Tuning a minibinder against FliS

The target is the bacterial flagellar secretion chaperone FliS.

Target sequence: MVQTQASNIYHRTAIETAEPIQLIILCYDAAINDLKRAAELHERREMNEAYRKIRHAQDIITELLVDLDYERGGDIARSLNRLYNFILRQLIGINSREDTSIYDHLVRILSELRDGWEAIRLSPSQTPVKVGLLPRNWQASA

Starting binder sequence: DRERRRRRRDRRELIELVSELLATMISWRRQLKENGGDDDQIQVLNHFIKSFTRILESLLEEEERDRRRERR

Predicted structure:
Amino acid sequence: MVQTQASNIYHRTAIETAEPIQLIILCYDAAINDLKRAAELHERREMNEAYRKIRHAQDIITELLVDLDYERGGDIARSLNRLYNFILRQLIGINSREDTSIYDHLVRILSELRDGWEAIRLSPSQTPVKVGLLPRNWQASA
Amino acid sequence: DRERRRRRRDRRELIELVSELLATMISWRRQLKENGGDDDQIQVLNHFIKSFTRILESLLEEEERDRRRERR
């Protein structure tokens, strides 16, 4: 999600104080919404609009992928790397597919990960899992 | 027919990836228990393990339904 668009949706104070995990959750929500909308558009054969949603989701997943911290995240970060790459591969050429069931699978995977991040965010302690899964650096979104 | 083959291939790849993620999480949880990890860490991993187990079960059920259709 572009930060300017997030500013248009949320109050400025909320954006300025967002935790790194909260930013991850916003990315997941945006990608999930993109893929849900793309599935609807694909079924209606509105492929130009579906493509735009797919592209935006690809950009979000790519940001999550390149910001993984393998030193801190260890094997979980490596597993996420493989999962994000699977998602990106499925989105390549998805416009030419007749079967749209893959959208539901991808949305479900992202939703379960998103819920996991939310559980971490609400945890009262600073656990190594919580610290090791934080993106070290988001690509500058300016 | 093309779509059916691609759907099965994609599903099998996803089954493999989810299984690998689960094994990683279970191994991490075991290490935390052995090294005196915080209960909050273990609860987070329990949540992930439960959620992805449900996903894996759903994928395996879908694969079994496809195998039943092929027997005809």

Every structure and outcome here is a computed prediction, untested by experiment.

Q: Should the binder swaps V44A and L45Y be avoided as a pair?

A: Yes, predicted binding drops. On the binder's second helix, A44 meets target I120 just as valine does. L45 has no steady partner, and tyrosine only grazes target I76, so its bulk may bring little return. The trial cannot separate the two swaps.

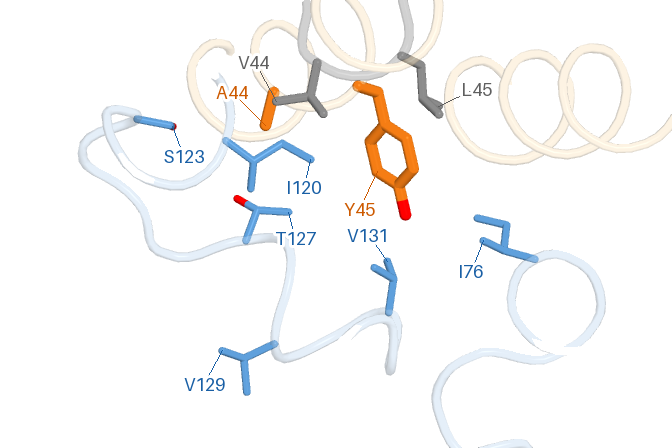
V44A and L45Y near target I76 and I120, with old side chains gray, new ones orange and target residues blue. These views use one predicted model apiece and draw its polar contacts as dashes; some don't hold up in repeat predictions, and the text doesn't count them.

Q: Is D10N with F52Q affinity-enhancing, affinity-reducing or affinity-neutral?

A: Strongly affinity-reducing, by prediction. In the starting binder, D10 on the first helix hydrogen-bonds to target Q90 and forms a salt bridge with R97. F52 on the second lies against target I109, E112 and L113. The variant cannot be placed reliably, so its contacts are unknown. Losing the charge, the hydrophobic ring or both could be responsible.

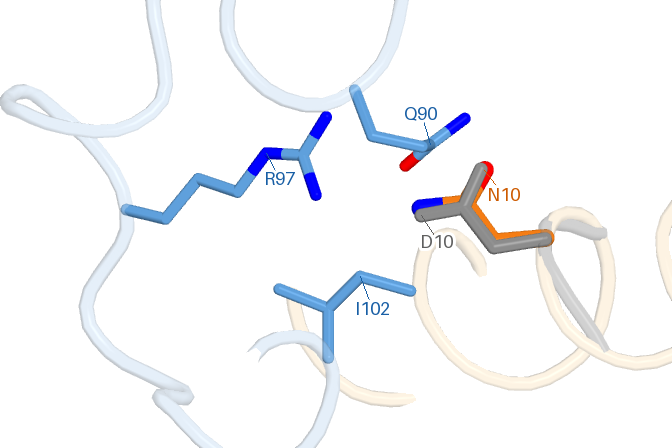
D10N, laid onto the earlier design's pose, near target Q90 and R97.

Q: What is the expected binding outcome of W28K with V44A?

A: Probably improved binding, and this becomes the running best. On the first helix, K28 keeps tryptophan's contact with target I76 but not V129, while A44 stays on target I120. Binder M25, H47 and F48 gain target I76, A119 and W117 respectively, though some contacts elsewhere disappear. Slimmer side chains may let the helices settle differently, but neither swap earns the credit alone.

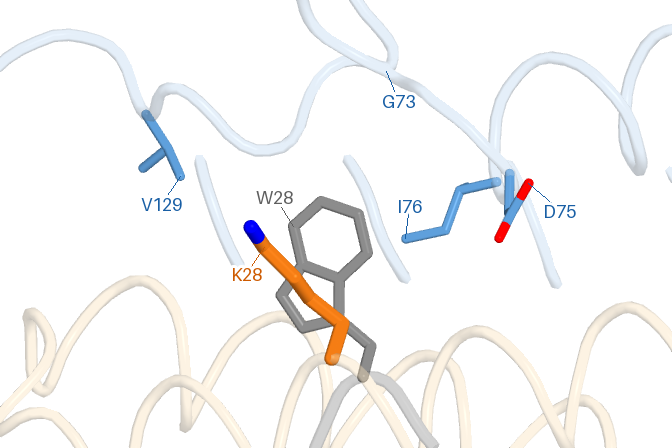
W28K near target I76 and V129.

Q: How is binding affected by L14F with L17I?

A: Very negatively, the prediction says. Both sit on the first helix. F14 keeps leucine's contacts with target F86 and I109 and adds H105, while I17 keeps target F86 and trades R82 for L83. The contacts alone do not explain so large a loss.

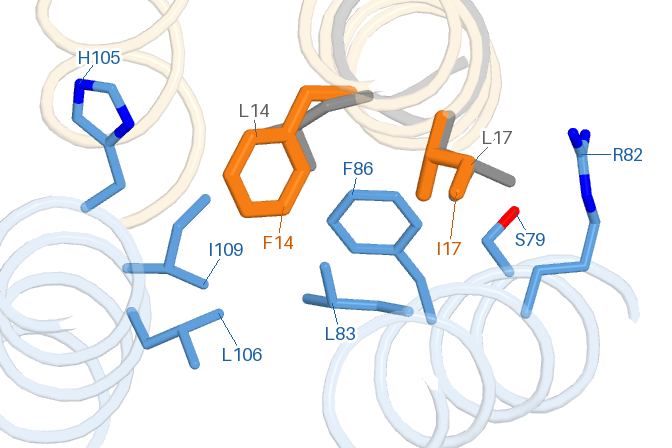
L14F and L17I among target R82, L83, F86, H105 and I109.

Q: Would L17Y be considered an affinity-maturing change?

A: No, it sharply erodes predicted affinity. Like leucine, tyrosine rests on target R82 and F86, and it adds a hydrogen bond to R89. That bond may not repay the cost of fitting a larger, more polar side chain here.

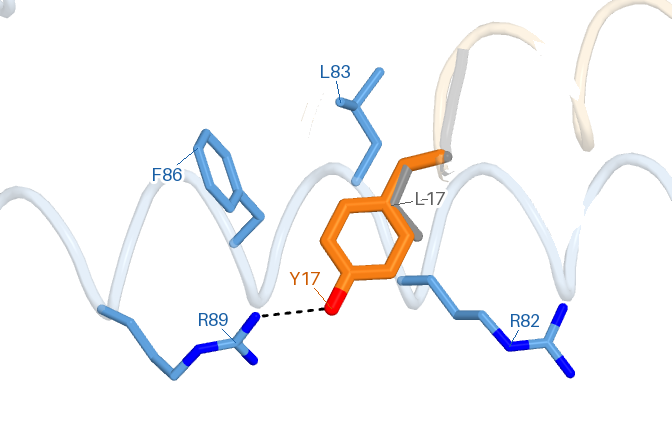
L17Y beside target R82, F86 and R89.

Q: Should D40E be avoided?

A: Not necessarily; it is predicted to be neutral, and the running best keeps D40. At the start of the second helix, aspartate hydrogen-bonds to target S125 and touches Q126, whereas glutamate simply rests against S125. This target loop seems to accept either acid.

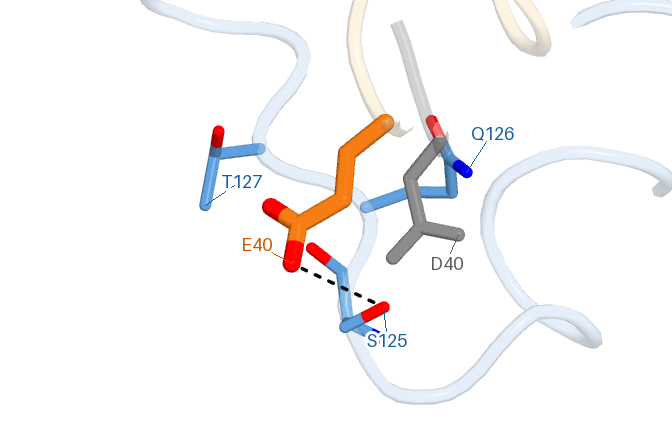
D40E near target S125 and Q126.

Q: How would you categorise T24D with F48M: affinity-enhancing, affinity-reducing or affinity-neutral?

A: Affinity-neutral, as modelled, and neither swap is kept. On the first helix, T24 touches target D75; aspartate adds target I76 and a hydrogen bond to S79, but puts like charges together at D75. On the second, F48 covers target G116, W117, I120 and L133, while methionine retains only G116. A gain at one site may mask a loss at the other.

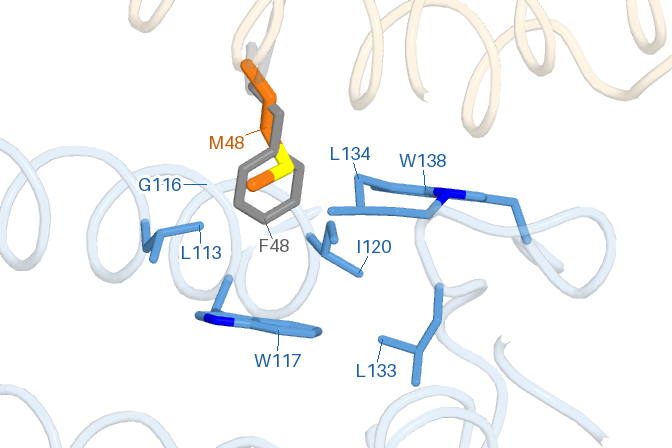
F48M near target G116, W117, I120 and L133.

Q: What binding outcome should we expect from T24W?

A: Probably diminished binding. Tryptophan gives up threonine's contact with target D75 and only brushes S79 and R82. Binder L17 also loses target F86, and binder K28 loses target I76, suggesting that the big ring disturbs packing along the first helix.

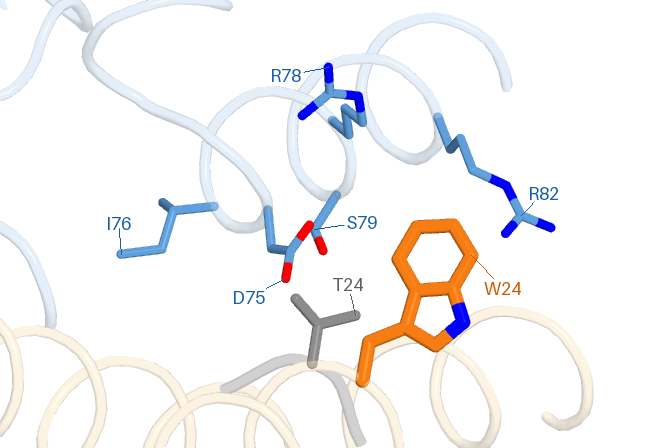
T24W near target D75, S79 and R82.

Q: How does F52W affect binding?

A: Negatively, with a large predicted loss. Tryptophan keeps phenylalanine's contacts with target L83 and L113 and adds I109, yet binder K28 comes off target I76. The larger ring may be too bulky for the rest of the interface to sit well.

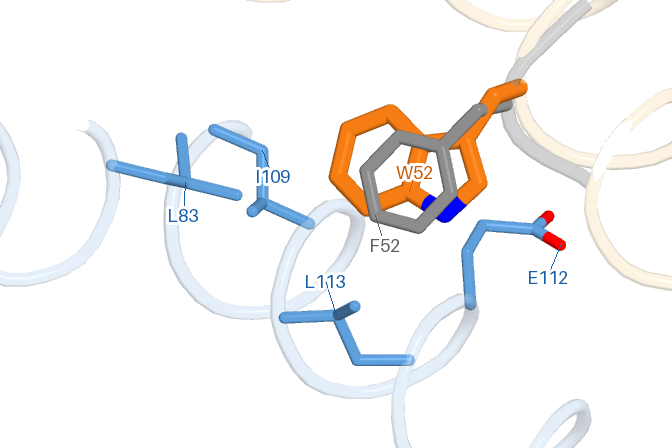
F52W among target L83, I109 and L113.

Q: Would I55F count as affinity-maturing?

A: Yes, it greatly raises predicted affinity and joins W28K and V44A in the running best. On the second helix, isoleucine touches only target E112, while phenylalanine spans R108, I109 and E112. The ring plausibly covers hydrophobic I109 and the carbon stems of its charged neighbours. Binder L14 also gains target H105, and binder D10 regains its salt bridge to target R97.

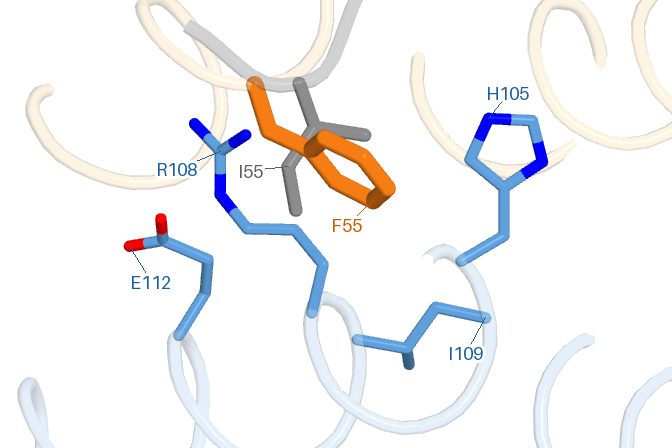
I55F beside target R108, I109 and E112.

Q: Should L14F with F55M be avoided?

A: Yes, computed binding drops steeply. F14 trades target H105 for L83 while keeping F86 and I109. M55 holds target I109 and E112 but loses R108, and binder L59 leaves target H105. Either swap could be loosening the hold on this target helix.

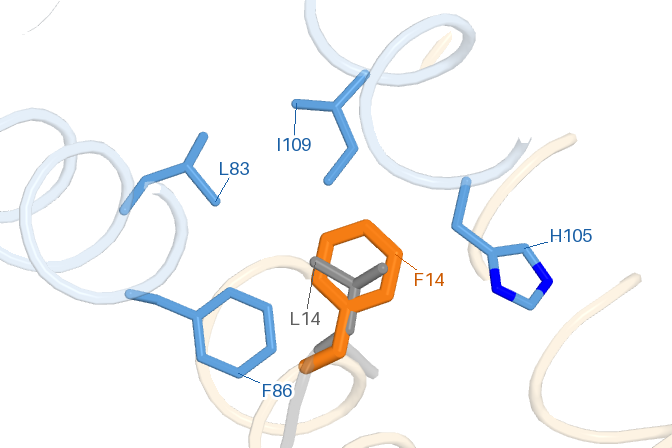
L14F among target L83, F86, H105 and I109.

Q: Is F48M alone affinity-enhancing, affinity-reducing or affinity-neutral?

A: It is predicted to be strongly affinity-reducing. Phenylalanine now reaches target L113, G116, W117, I120 and L133, and methionine again keeps just G116. This hydrophobic patch appears to need a broad ring. The earlier neutral result may reflect compensation by T24D, although that design also lacks F55.

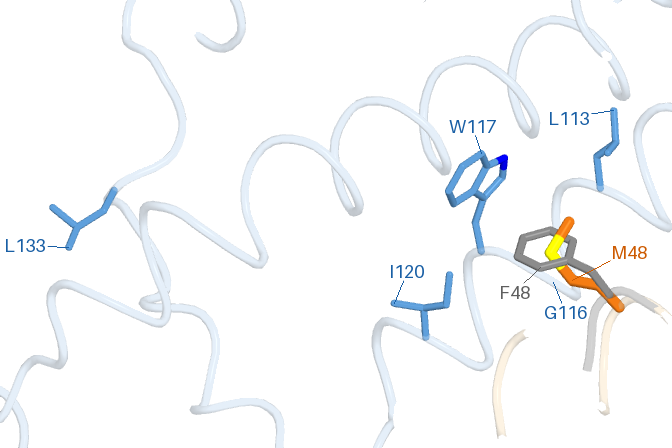
F48M near target L113, G116, W117, I120 and L133.

Q: What is the expected binding outcome of Q43E with F55I?

A: Probably much diminished binding. Binder position 43, on the second helix, has no steady target partner as either residue. Isoleucine at 55 keeps target I109 and E112 but loses R108, and binder L14, L17 and L21 lose packing too. Undoing the earlier gain at 55 is the likelier cause.

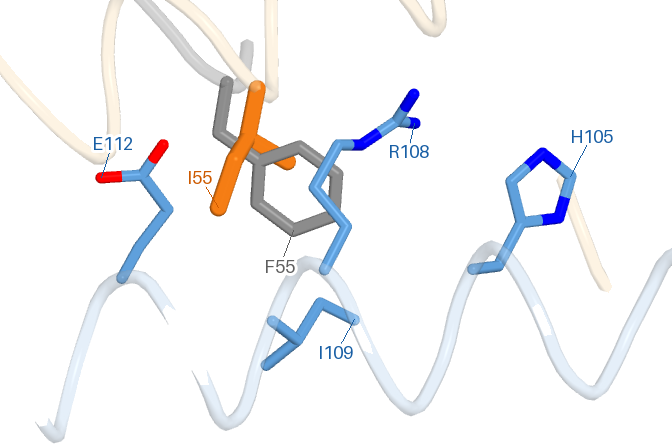
F55I beside target R108, I109 and E112.

Q: How is binding affected by Q43E alone?

A: It isn't, really, according to the prediction, so Q43 stays. Neither side chain holds on to the target. This points to F55I as the source of the previous trial's loss.

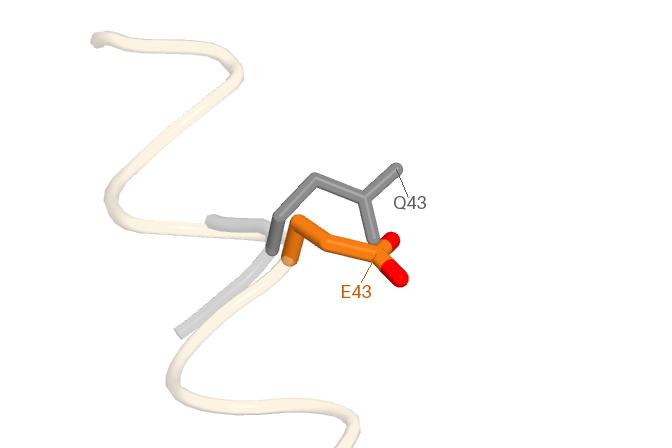
Q43E, with no target residue close enough to be drawn.

Q: Would L45Y alone be an affinity-maturing change?

A: No, it badly erodes modelled affinity. Leucine only skims target I76, whereas tyrosine presses against it, and binder L21 loses target L80. The added bulk may displace nearby packing, which would also fit the first trial.

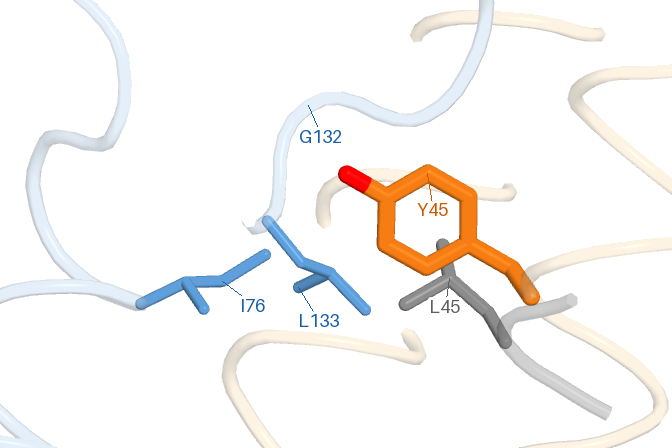
L45Y near target I76 and L133.

Q: Should D10A be avoided?

A: Yes, predicted binding falls a long way. Alanine touches target F86 but cannot replace aspartate's hydrogen bond to Q90 or salt bridge to R97. Binder R6 shifts from target R97 to a salt bridge with E98, apparently without making up the difference.

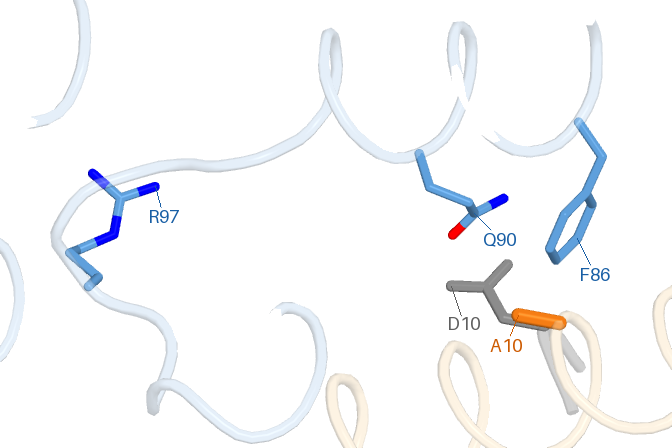
D10A near target F86, Q90 and R97.

The best design overall carries W28K, V44A and I55F. It is predicted to bind far better than the starting design, with a confidently modelled interface.

Final binder sequence: DRERRRRRRDRRELIELVSELLATMISKRRQLKENGGDDDQIQALNHFIKSFTRFLESLLEEEERDRRRERR

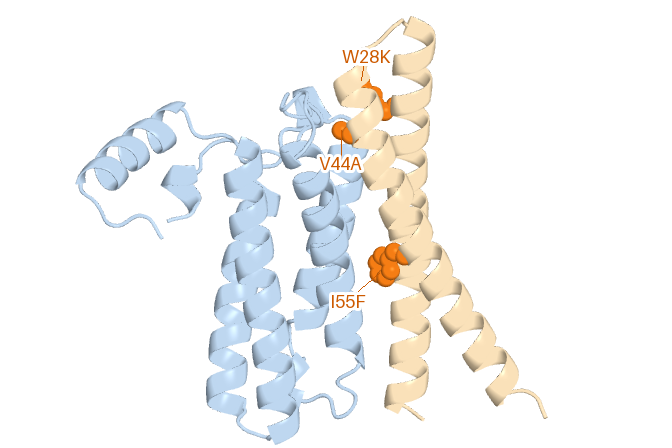
The whole final complex, with the target pale blue, the binder pale orange and the side chains that differ from the start as orange spheres.

Against FliS, the predictions favor three phenylalanines on the binder's second helix: F48 on the target patch around W117 and I120, F52 on target L113, and F55 across target R108, I109 and E112. On the first helix they favor an acid at 10, facing target Q90 and R97, and leucines at 14 and 17 against target F86, though L14 is never changed alone. Binder K28 and A44 are favored as a pair, and positions 40 and 43 tolerate glutamate.

The predictions argue against removing the binder's charge at 10 or its rings at 48 and 55, and against tyrosine at 17 or 45 and tryptophan at 24 or 52. Several of those larger side chains gain a contact and still lower predicted binding, so fit appears to matter more than added bulk.